Reading the interface between a nanobody and RelE

The starting design was a nanobody (VHH) of 119 residues, modelled lying against a helical stretch of the addiction module toxin RelE from Actinomycetes. Nobody measured binding here, and every structure and effect described came from a predictive model.

The target sequence, possibly one domain of the protein, was: MVTRKLKPAKVLQLARKAAREHGASIEEDPARGKGSHRLFHVRDRETGDHLASFTLTGHQRELSWMVLRSIETQLASIFGEKWMEEK

The starting nanobody, numbered sequentially rather than by an antibody scheme, was: QVKLQESGGGLVQPGGSLRLSCASSVPITRFDAFGWYRQAPGKQRELVAGIESSGRTHYADSVKGRFTISRDDAKNTVFLQMNSLTTEDTAVYYCNADIEKRGRRIDYWGQGTQVTVSS

The two are predicted to dock like this:
């Protein structure tokens, strides 16, 4: 990952691209979000199995280093270690 | 060739403390950031603490106020002081260092040190 600040919308865009490349889908859970945080589930497209969950704030500000590395790490077993890097 | 080696893990009772060390084979001033990660069996790897080259520190909510990340450039070592430990802190702890070059991140990982919090 380039150590640049990404906005939540861009992180979601990258996550959906990575999901498509890895046979997974991303579904938002609007009923289980808390405050300004939106909850997402990563599922295996063939089996429907839940693989992971992550949250993104609904604001448009750049996310901190900690938040970006945490999300990258959470999903690395599914999307690979550096899935947030653009090709 | 960069090598990171964690030490300081072990068995400790709830409420106890441990200090982890991450020794680097090269000057740690070369890196842009360090992170302490942990992974318990059957769980996702979690970033628990980080320190940027600027000196800015970051903590997961689950460890704020209990864990402190620090660095000693003269010793080429990064530390994680862990206080008020609970059984939920049981995991293998990994040190990570990264450096960004030409828009790409290069990561280095240690082999891990086991921390077990048990009565």

The binder's A33, L47, E52 and H58 gathered around target W65, with L47 and H58 also reaching target M66. Its Y37, N96, D98 and D107 made polar contacts with target R69. Framework residues Q44 and R45 held target Q74, T73 and E81, while R105 in CDR3 formed a salt bridge with target E72. Each candidate was built on, and compared with, the best design so far.

The first candidate carried E52Y and R105V, and its predicted interaction with the target suffered greatly. No reliable pose emerged. Tyrosine added bulk in CDR2 beside target W65, and valine could not replace the arginine's salt bridge to target E72, so either might have been responsible.

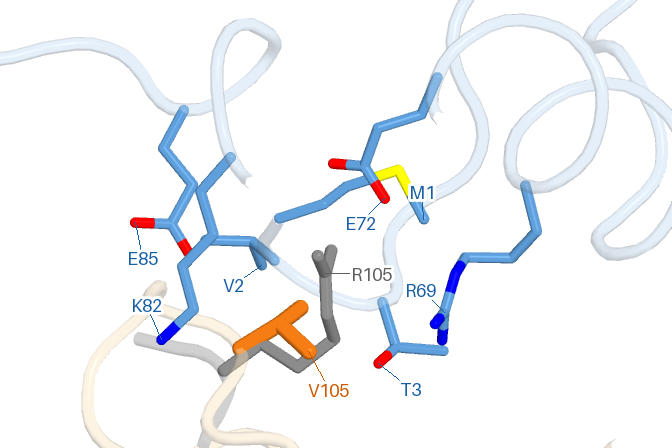
R105V overlaid on the earlier pose near target R69, E72 and K82, with the old side chain gray, the new one orange and target residues blue. Throughout, dashed lines are the polar contacts of just the one model drawn; the discussion ignores those that don't recur across predictions.

Relative to the best design so far, G103N with D107Y seemed to strongly disfavor complex formation, leaving the binder without a trustworthy placement. In CDR3, G103 had only grazed target V2, while D107 had paired with target R69. A large aromatic ring may have fitted poorly there, or asparagine may have disturbed the loop.

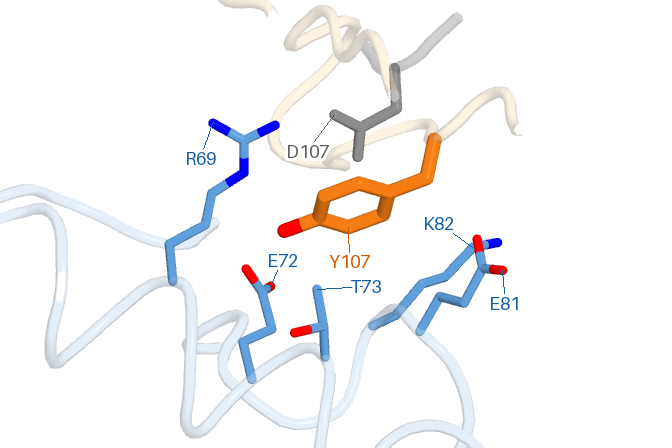
D107Y with target R69, E72 and K82.

Y59Q and R104E were expected to raise affinity, and both were carried forward. Position 59 in CDR2 brushed target M66 before and after. Position 104 traded a glancing contact with target E85 for one with K82, and the binder's R105 exchanged its backbone hydrogen bond to target E85 for a salt bridge. An acid near a lysine was chemically reasonable, but neither change was isolated.

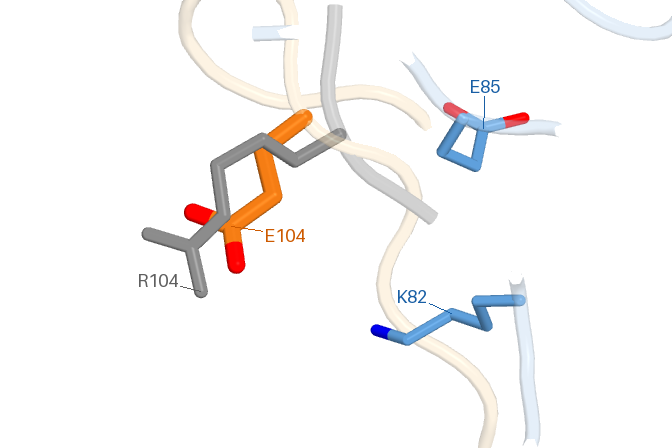
R104E with target K82 and E85.

For predicted binding, F34S with D98G was very harmful, and no dependable pose was found. F34 in CDR1 had hardly met target W65, whereas D98 in CDR3 had formed a salt bridge with target R69. Both replacements were smaller, and might have removed support from the nanobody's own loops.

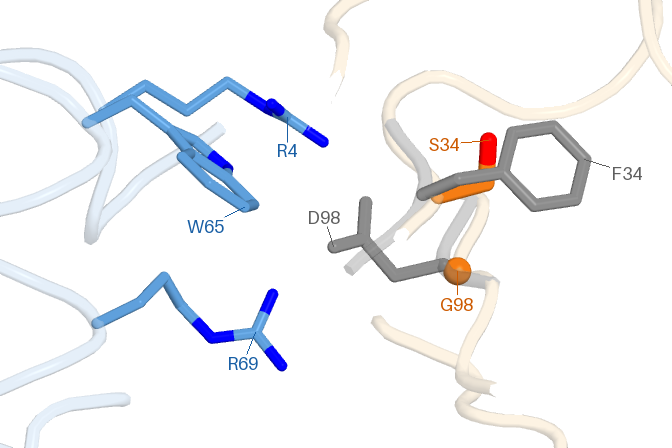
D98G and F34S overlaid on the earlier pose, with target R4, W65 and R69.

The model suggested that A33G and H58F severely hindered recognition, and it could not place the binder with confidence. Both original residues had rested against target W65. Glycine removed a contacting methyl group, and phenylalanine lacked histidine's polar nitrogens, either of which could have mattered.

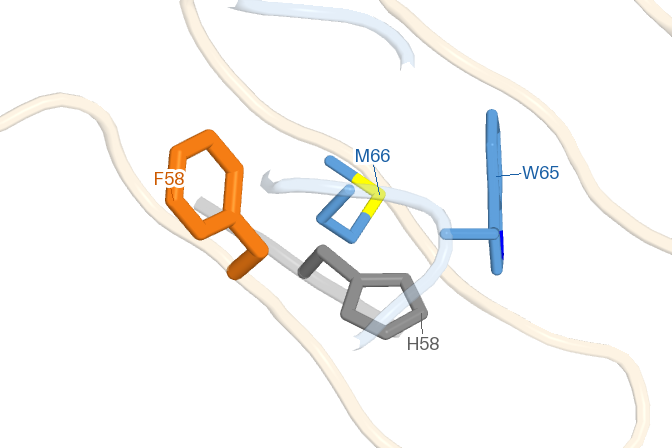
H58F with target W65 and M66.

The binder was next changed by G35N and G50A, and a large predicted impairment followed, with no convincing pose. G35 in CDR1 had made no lasting contact, and G50 in CDR2 had only skimmed target W65. Contacts explained little, though these positions may have had no room for side chains.

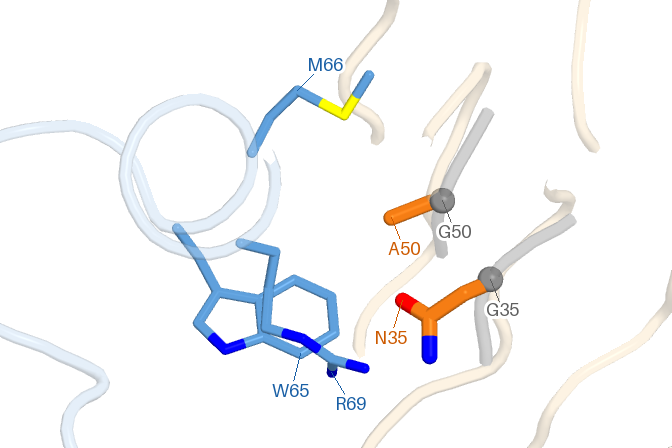
G35N and G50A with target W65, M66 and R69.

With H58W and the reversion Q59Y, the modelled interaction suffered. Tryptophan lay against target M66 and S70 instead of W65 and M66, and tyrosine lost the light touch on M66. As the pose shifted, the binder's L47 and E52 also left target W65, suggesting that the larger ring may have displaced this cluster.

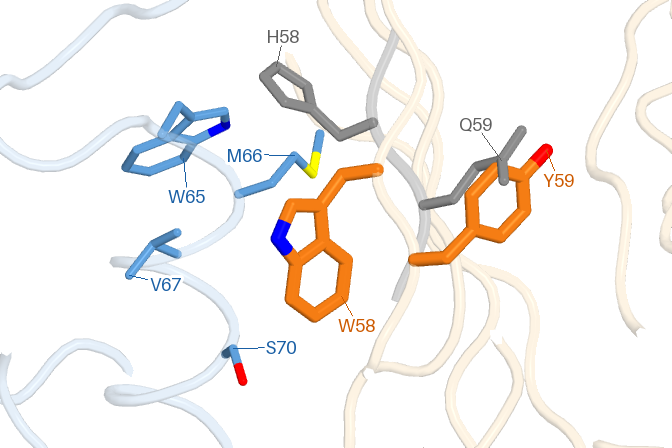
H58W and Q59Y with target W65, M66 and S70.

E52W with N96D appeared to weigh heavily against complex formation, yielding no reliable pose. Position 52 again received an aromatic ring beside target W65. N96 in CDR3 had by then only lightly touched target R69, and although aspartate could complement an arginine, any benefit was hidden in this pairing.

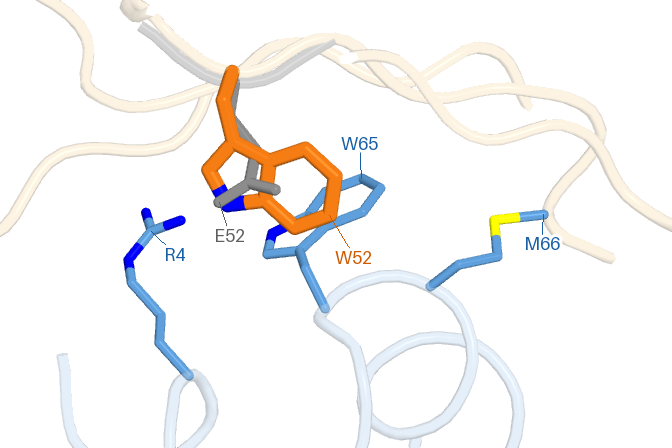
E52W overlaid on the earlier pose, with target R4, W65 and M66.

S54G and the reversion E104R were expected to leave affinity about the same, and were not kept. Position 54 in CDR2 stayed out of steady contact. Arginine at 104 grazed target E85 again, and the binder's R105 swapped its salt bridge with that residue back for a backbone hydrogen bond. This suggested that the charge at 104 was not decisive in this setting.

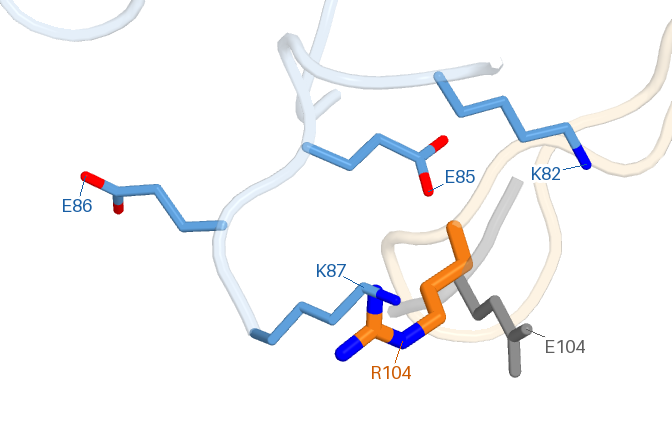
E104R with target K82 and E85.

E52G with Q59V was highly detrimental to predicted binding, and no credible placement remained. Glycine removed the side chain that had leaned on target W65, while valine replaced a marginal contact with target M66. Excess bulk at 52 could therefore not account for every setback involving that position.

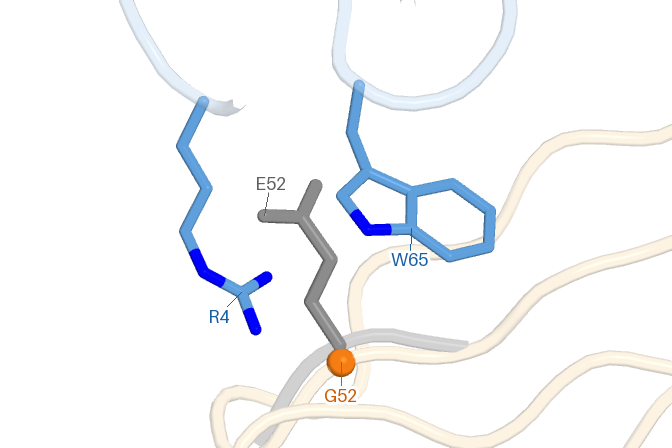
E52G overlaid on the earlier pose, with target R4 and W65.

According to the model, A33L and R105S greatly hindered recognition. Leucine reached both target W65 and M66, but the pose shifted and the binder's L47 and H58 lost W65. Serine hydrogen-bonded to target K82 and E85, yet gave up the arginine's salt bridges to E72 and E85. The new contacts apparently did not compensate.

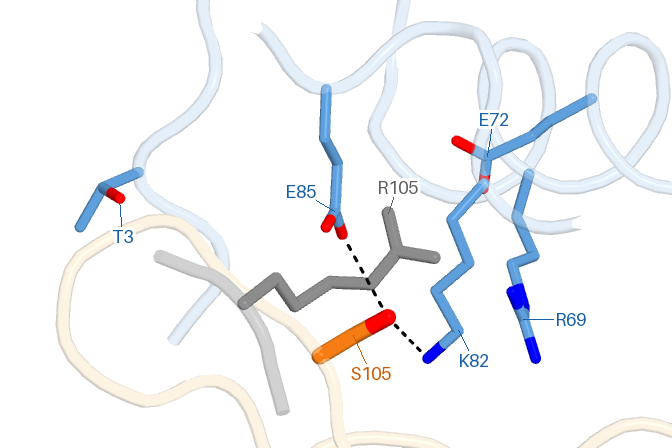
R105S with target R69, E72, K82 and E85.

After Q59Y and R105L, predicted binding was impaired. Tyrosine again lost touch with target M66. Leucine lay against target W65 and R69 and made backbone hydrogen bonds, but could form no salt bridges. The binder shifted, pulling its L47 away from target W65 and R69.

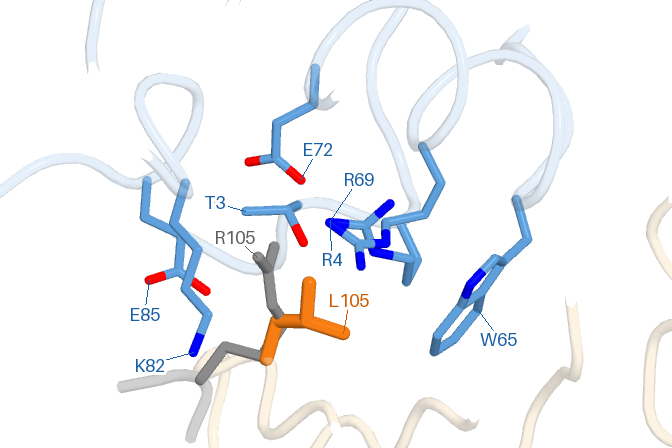
R105L with target W65, R69, E72 and K82.

The computed interaction of the D32L and R105K candidate suffered badly, with no dependable pose. D32 in CDR1 had formed a salt bridge with target R4, which leucine could not make. Lysine preserved the charge at 105 but lacked arginine's reach and hydrogen-bonding geometry, so both changes were suspects.

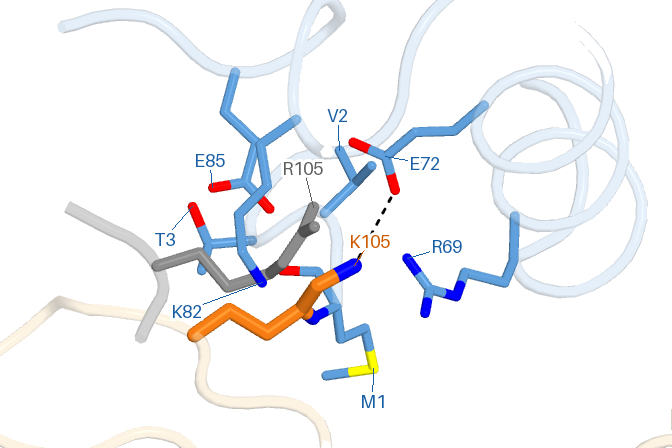
R105K with target R69, E72, K82 and E85.

G103P with D107T seemed to favor complex formation, and both were carried forward. Position 103 had no steady contact before or after, though proline may have stiffened CDR3. Threonine gave up the salt bridge to target R69 and merely brushed K82. The binder's Y37 and D98 also lost their bonds to target R69, while its E104 gained a salt bridge to target K82 and its R45 a hydrogen bond to target T73. Pairing acids with target R69 thus appeared dispensable.

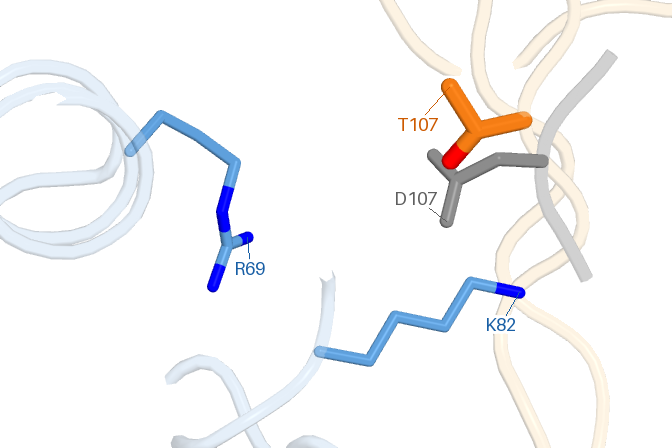
D107T with target R69 and K82.

F34L and R105Q were expected to lower affinity sharply. The binder adopted a different pose, with leucine's backbone bonding to target W65 and glutamine meeting target H59 and R61. Losing the salt bridge to target E72 may have released CDR3, although a structural effect of replacing F34 was also possible.

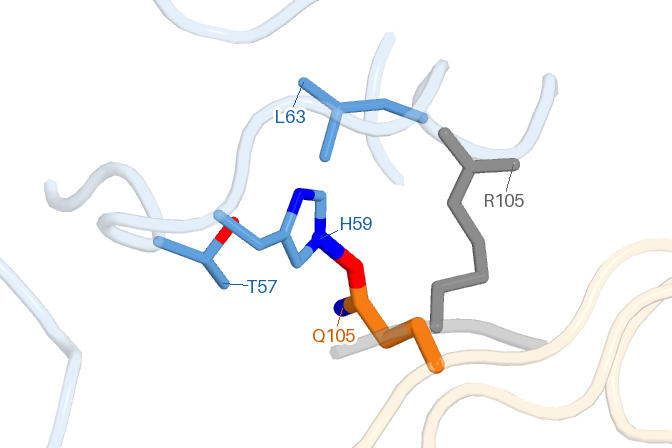
R105Q with target T57, H59 and L63, the old binder overlaid on the new pose.

G50L with H58F did great harm to modelled binding and gave no trustworthy pose. Leucine may have crowded target W65, which glycine had scarcely touched. Phenylalanine again replaced the histidine lying on target W65 and M66, so the blame could not be assigned.

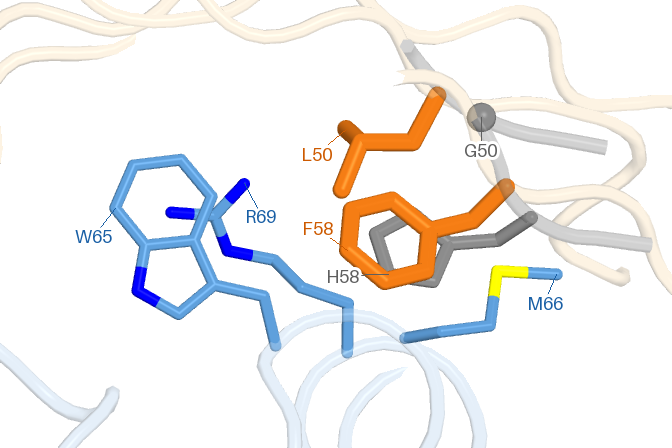
H58F and G50L with target W65, M66 and R69.

The model indicated that R102L and R105L strongly hindered recognition. These CDR3 arginines had contacted target M1 and E72, respectively. The binder settled differently, with L102 against target H37 and L105 against target L63 and S64. Making the loop hydrophobic may have removed the polar contacts that positioned it.

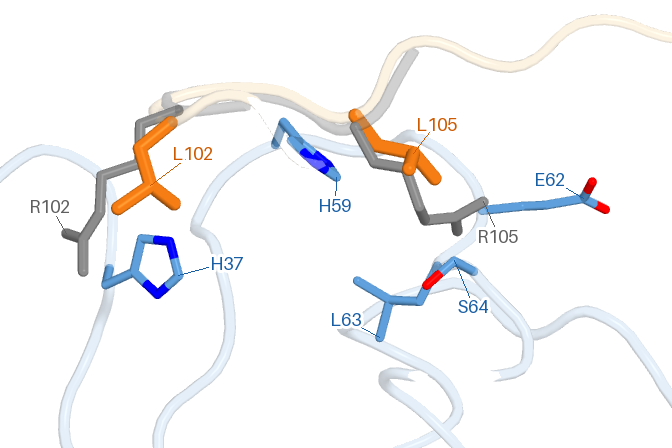
R105L and R102L with target H37, L63 and S64, the old binder overlaid on the new pose.

E52I and E100Q were followed by a large predicted impairment. Isoleucine still rested on target W65, and position 100 in CDR3 went from grazing target R4 to lying against V2. The binder's R45 lost its hydrogen bond to target T73, and its E104 no longer pressed against target K82. These modest differences hardly explained the drop, although removing acids near the target's basic residues may have contributed.

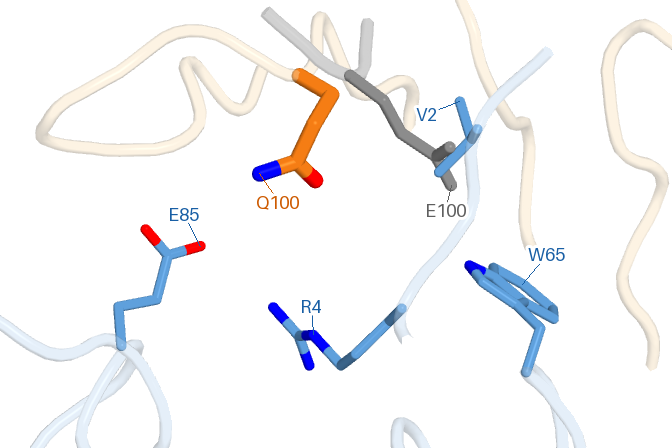
E100Q with target V2, R4 and W65.

The best design overall carried Y59Q, G103P, R104E and D107T. It was predicted to bind better than the start, with moderate confidence in its interface.

Its sequence was: QVKLQESGGGLVQPGGSLRLSCASSVPITRFDAFGWYRQAPGKQRELVAGIESSGRTHQADSVKGRFTISRDDAKNTVFLQMNSLTTEDTAVYYCNADIEKRPERITYWGQGTQVTVSS

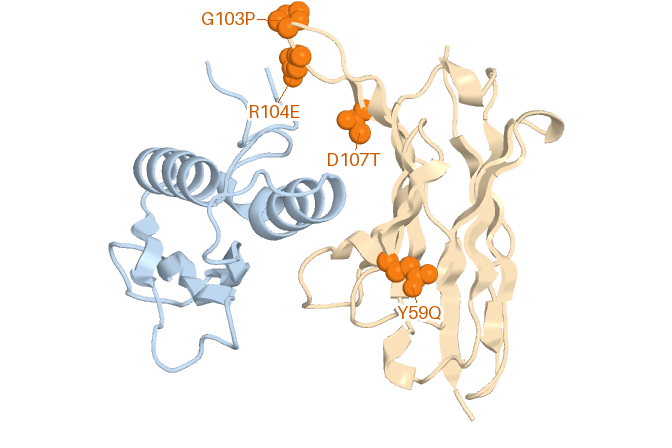
The final complex, with the target pale blue, the binder pale orange and side chains that differ from the start as orange spheres.

Because changes always came in pairs, the lessons about single positions remained inferences. The predictions favored a close fit around target W65 and M66, supplied by the binder's small A33, hydrophobic L47, acidic E52 and polar aromatic H58, with glycines left at 35 and 50. Framework Y37, Q44 and R45, never varied, provided the aromatic, polar and basic groups meeting target T73, Q74 and E81.

In CDR3, the predictions favored arginine at 105 to reach target E72, along with proline at 103, threonine at 107 and an acid at 104 that could pair with target K82. They argued against replacing binder E52, H58 or R105, since every candidate that did so fared worse, and against adding bulk around target W65 simply to gain hydrophobic contact.